Side-chain requirements for a minibinder against a bacterial 8-oxo-dGTP diphosphatase

A protein surface built largely from loops poses a mixed chemical problem. The site considered here, on a bacterial 8-oxo-dGTP diphosphatase, intersperses prolines and aromatic rings with backbone polar groups and acidic side chains. Covering nonpolar surface is generally favorable, but taking water away from a polar group is costly unless a new partner replaces it. A binder, here a helical design of 67 residues, has to balance the two.

The target sequence is: MTDEQTKPVVKVVAGILCRDQKVLLARRPAGDPLAGFWEFPGGKVEPGETPQRALERELDEEFGVKVRAGDFLASRLHSYPDRTIELVVYWATIEGEIAELNAHDDVAWVSPTDLEHYPLAPADEFLKEILLVRSWGSDAIAATQEEASC

The starting binder sequence is: EEEEDDDDDDDDEAIEYLIYILEDAAENGTLTPAKREIFRERLEEYEDKVDSEKIAEYWELLDEVSQ

A model of the two together, with the target as the first chain:
């Protein structure tokens, strides 16, 4: 018996942009149902596009900045009444400074330990624990890793 | 684009989405004071834009989960 889900599946990529031991969050703008919630930025993956390329394209459009996608971090299916989101998450680095805010009304560079102070959109909540564990789970090694991944 | 083919009443869709995520946050234990304030602000924004029954449902839920 095959899986009987008939809802569309939408693949979405999000980036964990690391710089100086912090990650980038962006706040949903006024007029959005989740206005005031923060999220890890990203967007839909287009047909024929890799998630990494989608991430780099979306962040250029949203922030006017070049981003280099790195290693895969996690993925998760999240079901809503009308669709299923396949969220795929990658590490990334930023080349330069954020020049525009075309899709969000604010940004913040936040340490993993301070993420708990930010009201994250529901689909992104699972990343708080992952990022915190990654930061502490390899504490002795994490200090050296921050140069390589963050 | 793919969904919401009705693509008409954003306010009704927004409040239904807010109810859904409020319930989810309460069940998962992720409803922080900061989130409750955001939900309250959104409720105030939509209070006179959507059906009174939906608003009452949202207020009732927000009150329950705020304690």
């Amino acid at each position: 018996m095959t899986d009987e889900q008939t809802k569309p599946v939408v693949k979405v990529v999000a980036g964990i942009l690391c710089r100086d031991q912090k990650v980038l969050l962006a706040r949903r703008p006024a007029g959005d149902p989740l206005a005031g919630f923060w999220e890890f930025p990203g967007g839909k993956v287009e047909p024929g596009e890799t998630p990494q390329r989608a991430l780099e394209r979306e962040l250029d459009e949203e922030f006017g900045v070049k981003v280099r996608a790195g290693d895969f971090l996690a993925s998760r299916l999240h079901s809503y009444p009308d669709r299923t989101i396949e969220l795929v998450v990658y590490w990334a680095t930023i080349e330069g400074e954020i020049a525009e805010l075309n899709a969000h009304d604010d940004v913040a560079w936040v340490s993993p330990t301070d993420l708990e102070h930010y009201p994250l959109a529901p689909a992104d909540e699972f990343l708080k624990e992952i990022l915190l564990v990654r930061s502490w789970g390899s504490d002795a090694i994490a200090a050296t890793q921050e140069e390589a991944s963050c | 684009e793919e969904e919401e083919d009705d693509d008409d009443d954003d306010d009704d869709e927004a409040i239904e989405y807010l109810i859904y995520i409020l319930e989810d946050a309460a069940e998962n234990g992720t409803l922080t004071p900061a989130k409750r304030e955001i939900f309250r602000e959104r409720l105030e924004e939509y209070e006179d834009k959507v059906d009174s029954e939906k608003i009452a449902e949202y207020w009732e839920l927000l009150d329950e989960v705020s304690q």

Every structure and every effect on binding described below comes from computational prediction and assessment of the interface, and none is measured.

In the starting complex, the binder's first helix places A14 against target P33, Y17 against target P33, L34 and Y80, Y20 against target S79 and P81, and I21 against target P122. Binder T30, in the following loop, touches target E125. The second helix presents A34, K35, I38, F39 and R42 to the surface around target F37 and P119. Each trial modifies the best design so far, called the parent, and is compared with it.

Trial 1 introduces A34P in the second helix, and predicted binding is essentially unchanged. Proline rests on target P119, as alanine does. Binder I21 gains contact with target F37, and binder R42 shifts its hydrogen bonding from the backbone of target A35 to that of target D32 and P33. These rearrangements bring no net benefit, and the starting design remains the parent.

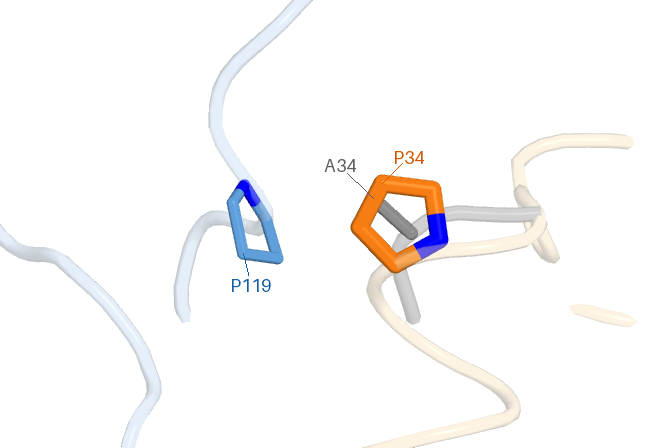
Binder A34P beside target P119, with the old side chain in gray, the new one in orange and the target in blue. The close-ups each come from a single predicted structure, whose polar contacts are dashed; the discussion ignores those that don't recur across predictions.

Trial 2, I38V in the same helix, is computed to be favorable. Valine is shorter by a methylene group but keeps isoleucine's contacts with target G36, F37 and P119. Meanwhile, binder I21 reaches target F37 and binder R42 adds a hydrogen bond to the backbone of target P33. The smaller side chain may let the helices settle more comfortably, although similar secondary contacts bring no gain in trial 1. This variant becomes the parent.

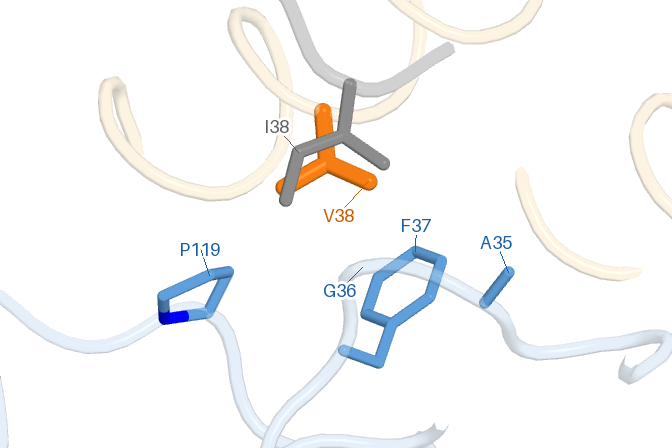
Binder I38V with target A35, G36, F37 and P119.

In trial 3, A25Y ranks far lower than the parent. This alanine in the first helix has no persistent contact with the target, and with tyrosine in its place the binder can no longer be positioned reliably. The ring may need more room than the interface allows, but there is no dependable structure to confirm this.

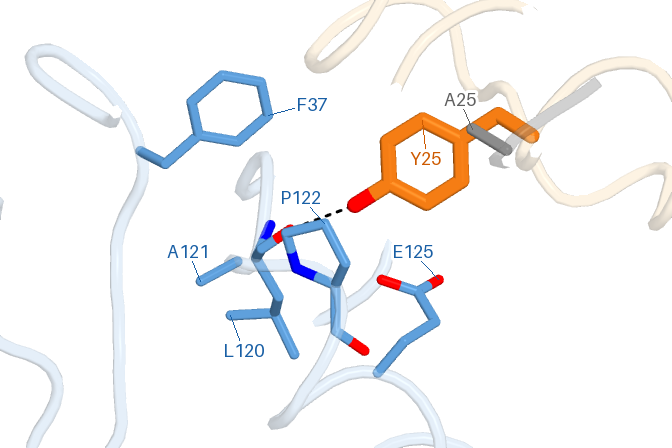
Binder A25Y near target F37, L120, P122 and E125.

Trial 4 combines T30N/R42L, and predicted binding is much weaker. In the parent, T30 lies against target E125, while R42 touches target A35 and hydrogen bonds to the backbone of target P33 and A35. The variant has no well-defined binding mode. A leucine side chain cannot donate those hydrogen bonds, which is a plausible cause, but the loop substitution may also contribute.

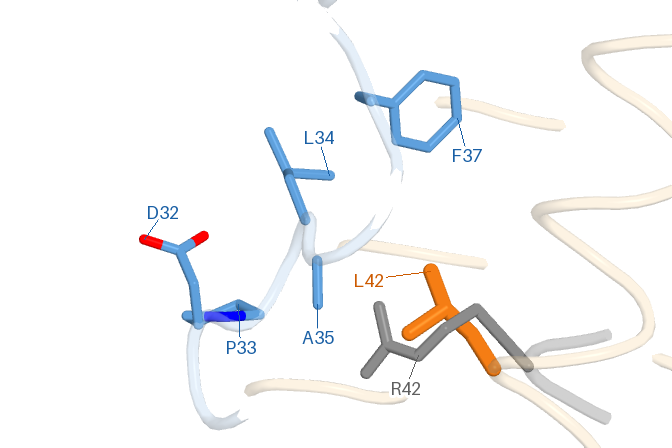
Binder R42L with target D32, P33, L34, A35 and F37.

K35A, in trial 5, is expected to reduce affinity greatly. The binder's lysine lays its hydrocarbon stem on target F37 and P119, hydrogen bonds to the backbone of target L120 and forms a salt bridge with target E125. Alanine retains only the contact with P119. Because the substitution is made alone, it points to lysine's combination of reach, packing and charge as a major support of the interface.

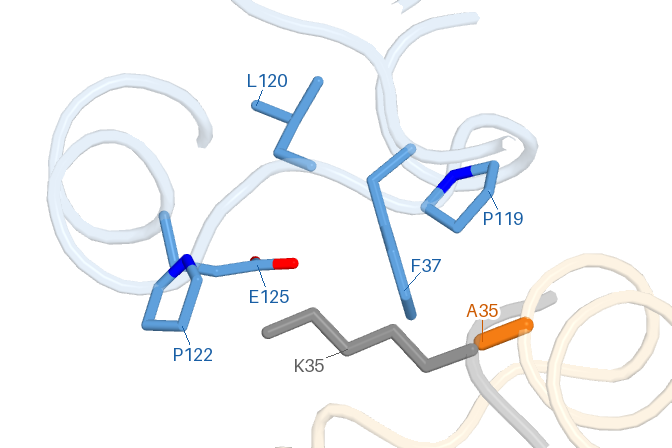
Binder K35A with target F37, P119, L120 and E125.

Trial 6 repeats A34P, now on the parent carrying V38, and it ranks lower. Both residues again touch target P119, so the contacts do not explain the loss. Proline restricts the backbone and lacks an amide hydrogen, which may matter more in this background. A substitution that is neutral in one parent need not be neutral in the next.

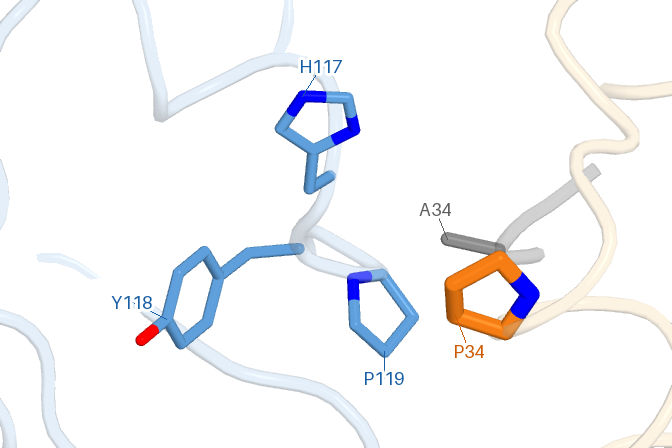
Binder A34P with target H117, Y118 and P119.

At the same position, trial 7 tests A34L, which is computed to be strongly unfavorable. Leucine meets target H117 and gives up alanine's contact with target P119. The branched side chain apparently cannot occupy the place that suits a methyl group, and its extra hydrophobic surface does not compensate.

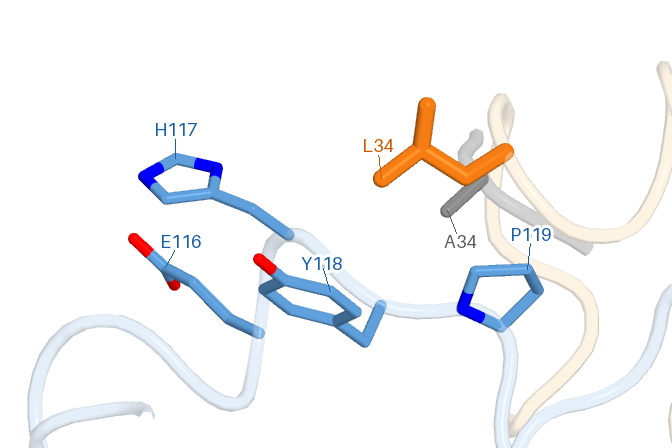
Binder A34L with target E116, H117, Y118 and P119.

With Y17M/K35Y in trial 8, predicted binding is far weaker. Methionine keeps the contacts of binder Y17 with target L34, Y80 and P81 but loses target P33. The new tyrosine at position 35 preserves lysine's packing and its bond to the backbone of target L120, but offers target E125 a hydrogen bond in place of a salt bridge. Binder Y20 also gains a hydrogen bond to target H78. The lost charge pairing, the uncovered proline or both may be responsible.

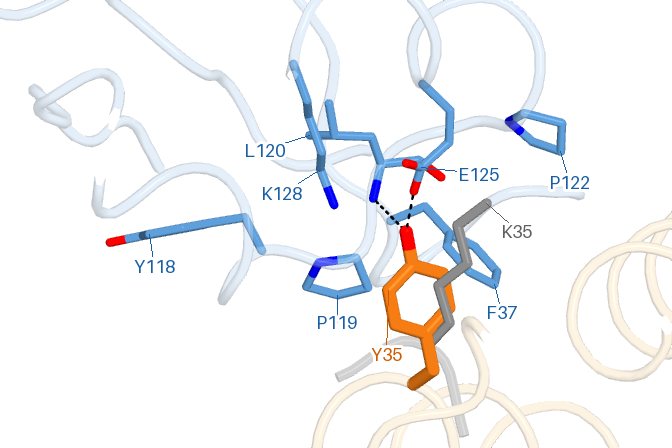
Binder K35Y with target F37, P119, L120, E125 and K128.

Trial 9, Y17L/R42F, ranks much lower. Leucine still touches target L34 and Y80 but no longer reaches target P33 or P81. Phenylalanine at position 42 makes no lasting contact, so arginine's bonds to the target backbone go unreplaced. Binder I21 also parts from target F37, and binder T30 from target E125, suggesting a wider loosening that cannot be assigned to either substitution alone.

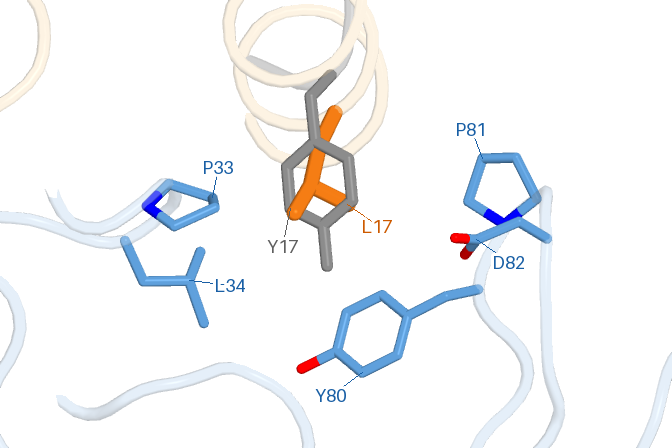
Binder Y17L with target P33, L34, Y80 and P81.

The pair D10K/L62F, in trial 10, is expected to enhance affinity. Position 10 in the first helix and position 62 in the third make no stable target contact before or after, and binder Y17 loses its contact with target Y80, so the interface offers no clear explanation. Lysine might ease repulsion within the binder's very acidic N-terminal stretch, or phenylalanine might improve internal packing. Their effects are not separated, and both join V38 in the new parent.

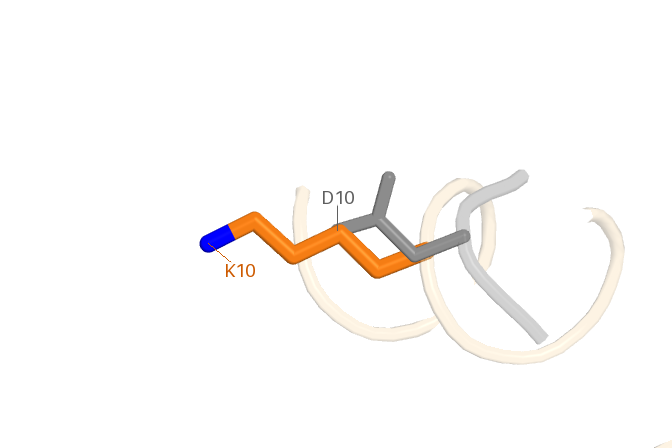
Binder D10K, with no target residue close enough to be drawn.

Trial 11 makes Y17N/R42Y and is computed to be highly unfavorable. The parent's Y17 covers target P33, L34 and P81, and its R42 bonds to the backbone of target P33 and A35. After the substitutions, the placement of the binder is uncertain. Asparagine offers little nonpolar surface and tyrosine cannot reproduce a guanidinium group, so either could weaken the hold on this target loop.

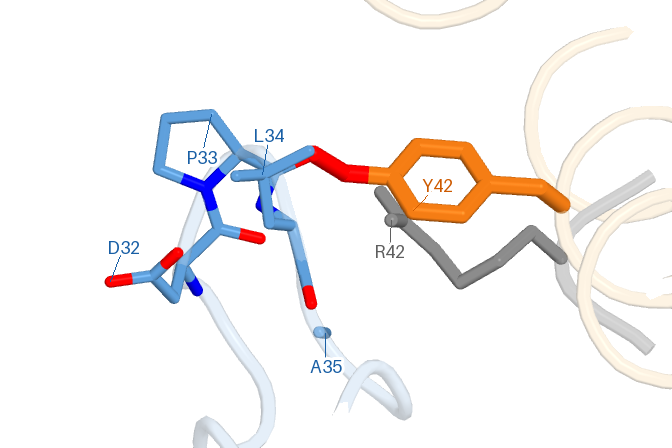
Binder R42Y with target D32, P33, L34 and A35.

In trial 12, A34R gives weaker predicted binding. In the current parent, alanine sits against target H117, Y118 and P119. Arginine touches only H117, adding a hydrogen bond to its backbone. As with leucine, the longer side chain leaves target P119, and the new polar interaction seems insufficient to make up for the lost fit.

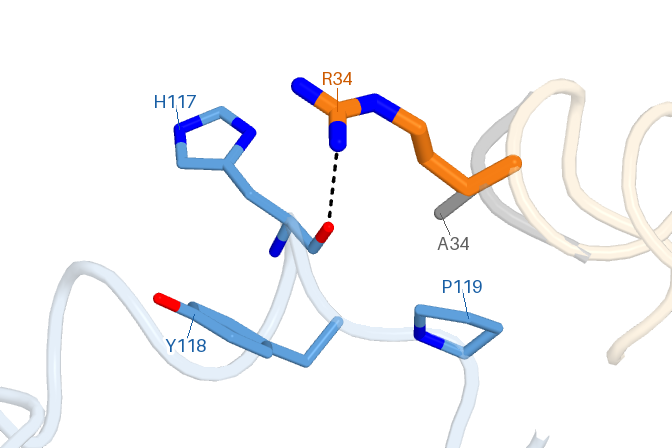
Binder A34R with target H117, Y118 and P119.

Trial 13 places L18F in the first helix, and the variant ranks lower. Leucine only grazes target F37, whereas phenylalanine packs against it. The added contact does not account for the decline. One possibility is that the ring crowds a region where binder I21, K35 and V38 already meet the same target residue.

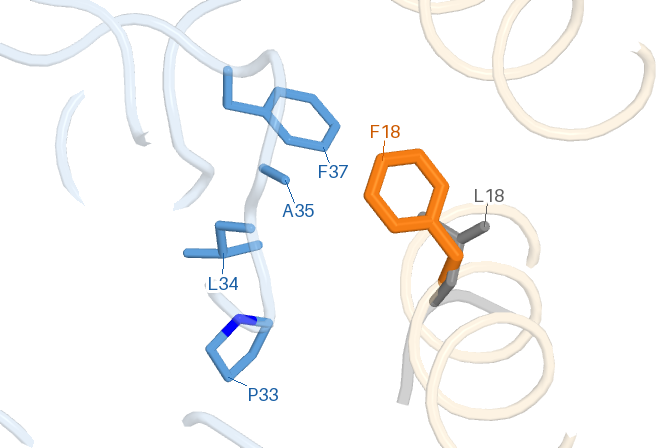
Binder L18F with target P33, L34, A35 and F37.

V38D, in trial 14, is expected to reduce affinity sharply. Valine covers target G36, F37 and P119, while the aspartate variant yields no trustworthy arrangement of the complex. The two side chains are similar in size, so the likely difficulty is the cost of burying a carboxylate against a largely nonpolar patch.

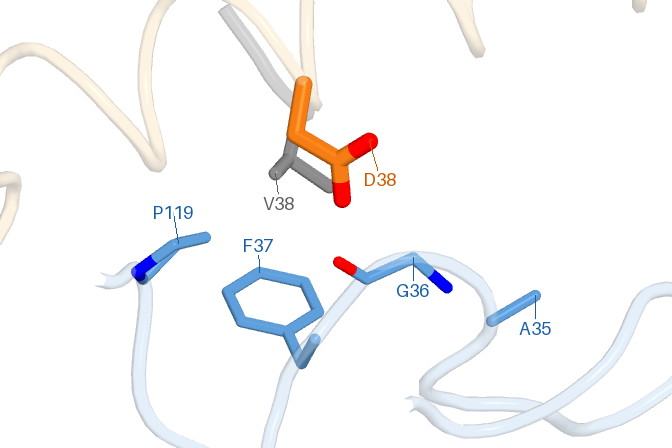
Binder V38D laid onto the earlier design's pose, with target A35, G36, F37 and P119.

For K35L in trial 15, predicted binding is much weaker. The binder again lacks a reliable docked position. Leucine could in principle mimic some of lysine's packing against target F37 and P119, but its side chain can neither bond to the backbone of target L120 nor pair with target E125. Together with K35A, this suggests that hydrocarbon alone is inadequate here.

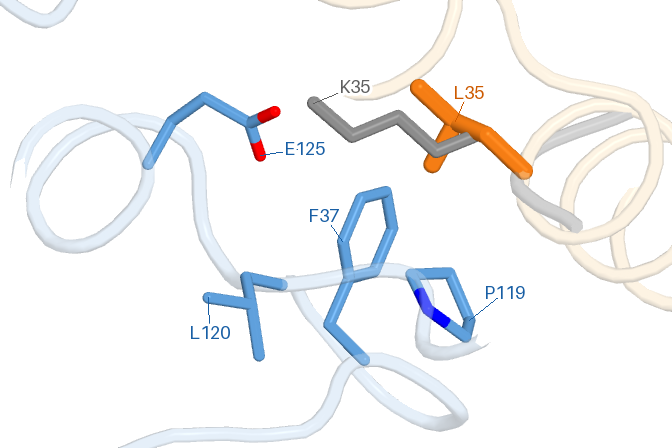
Binder K35L with target F37, P119, L120 and E125.

Trial 16 introduces V38H, which ranks far lower. Histidine maintains contact with target G36, F37 and P119 and adds a hydrogen bond to the backbone of target A35, but binder A34 loses target P119. The larger, more polar ring may displace the second helix. The results for isoleucine, aspartate and histidine are all consistent with a preference for a compact nonpolar residue.

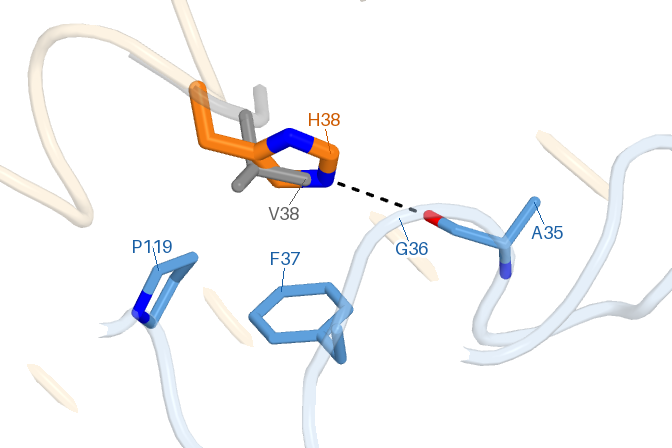
Binder V38H with target A35, G36, F37 and P119.

In trial 17, Y17F gives stronger predicted binding. Without its hydroxyl group, the ring stays on target P33 and L34 and exchanges target P81 for Y80, while binder A34 loses contact with target Y118. The parent's tyrosine makes no hydrogen bond to the target, so removing the hydroxyl may spare a desolvation cost while preserving aromatic packing. F17 is carried into the parent.

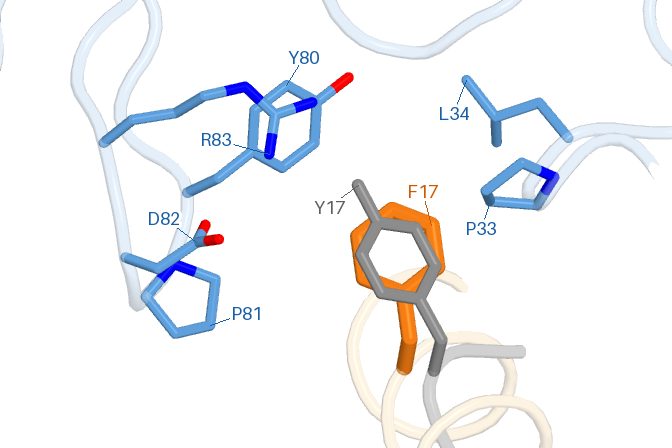
Binder Y17F with target P33, L34, Y80 and P81.

Trial 18, A14N/A25Y, is computed to be very unfavorable. Neither of these first-helix alanines consistently touches the target in the parent. Asparagine now meets target P33, and tyrosine lies against target F37 and P122 and bonds to the backbone of target L120. However, binder K35 loses its own bond to that backbone and comes near the like charge of target K128, and binder I21 loses target F37. Tyrosine appears to compete with established interactions, which agrees with its effect alone in trial 3, although A14N may contribute.

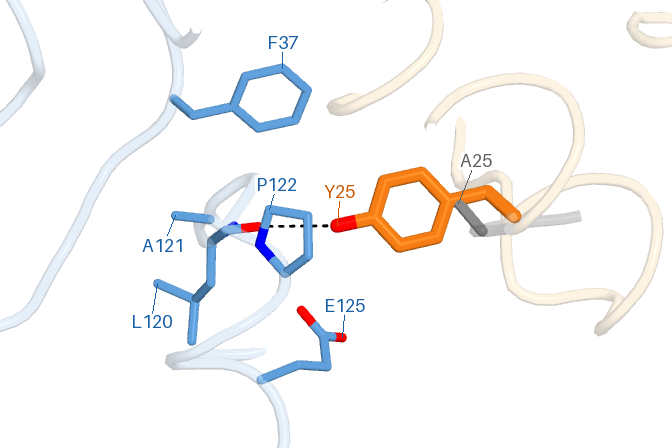
Binder A25Y with target F37, L120, P122 and E125.

The best design overall is that of trial 17, which carries D10K/Y17F/I38V/L62F. It ranks far higher than the starting design, and its interface is predicted with confidence.

Its sequence is: EEEEDDDDDKDDEAIEFLIYILEDAAENGTLTPAKREVFRERLEEYEDKVDSEKIAEYWELFDEVSQ

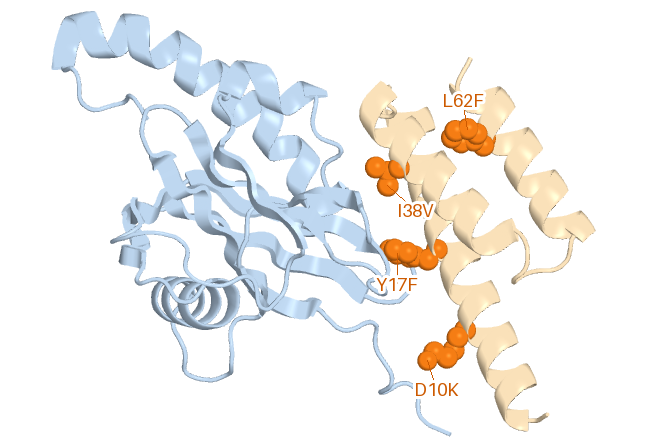
The whole final complex, with the target in pale blue, the binder in pale orange and the side chains that differ from the start as orange spheres.

Against this target, the predictions favor closely fitted nonpolar packing alongside long basic side chains. On the binder's second helix, position 35 is best served by lysine, which spans target F37 and P119 and engages the backbone of target L120 and the charge of target E125. Position 38 favors a compact hydrophobic valine, and position 34 a small alanine against target P119. Arginine at position 42 supplies hydrogen bonds to the backbone of target P33 and A35, although its replacements are tested only in pairs. On the first helix, position 17 favors phenylalanine against target P33, L34 and Y80. Binder Y20, I21, T30 and F39 complete the interface at target P81, P122, E125 and F37 respectively, but none is varied alone, and binder K10 and F62 are favored jointly without steady target contact.

The predictions disfavor removing the lysine at binder position 35, placing an acidic or bulky polar group at 38, introducing proline or a long side chain at 34, and adding aromatic bulk at 18 or 25. They give little reason to pursue a new contact where it disturbs the existing fit around target F37, P119 and L120.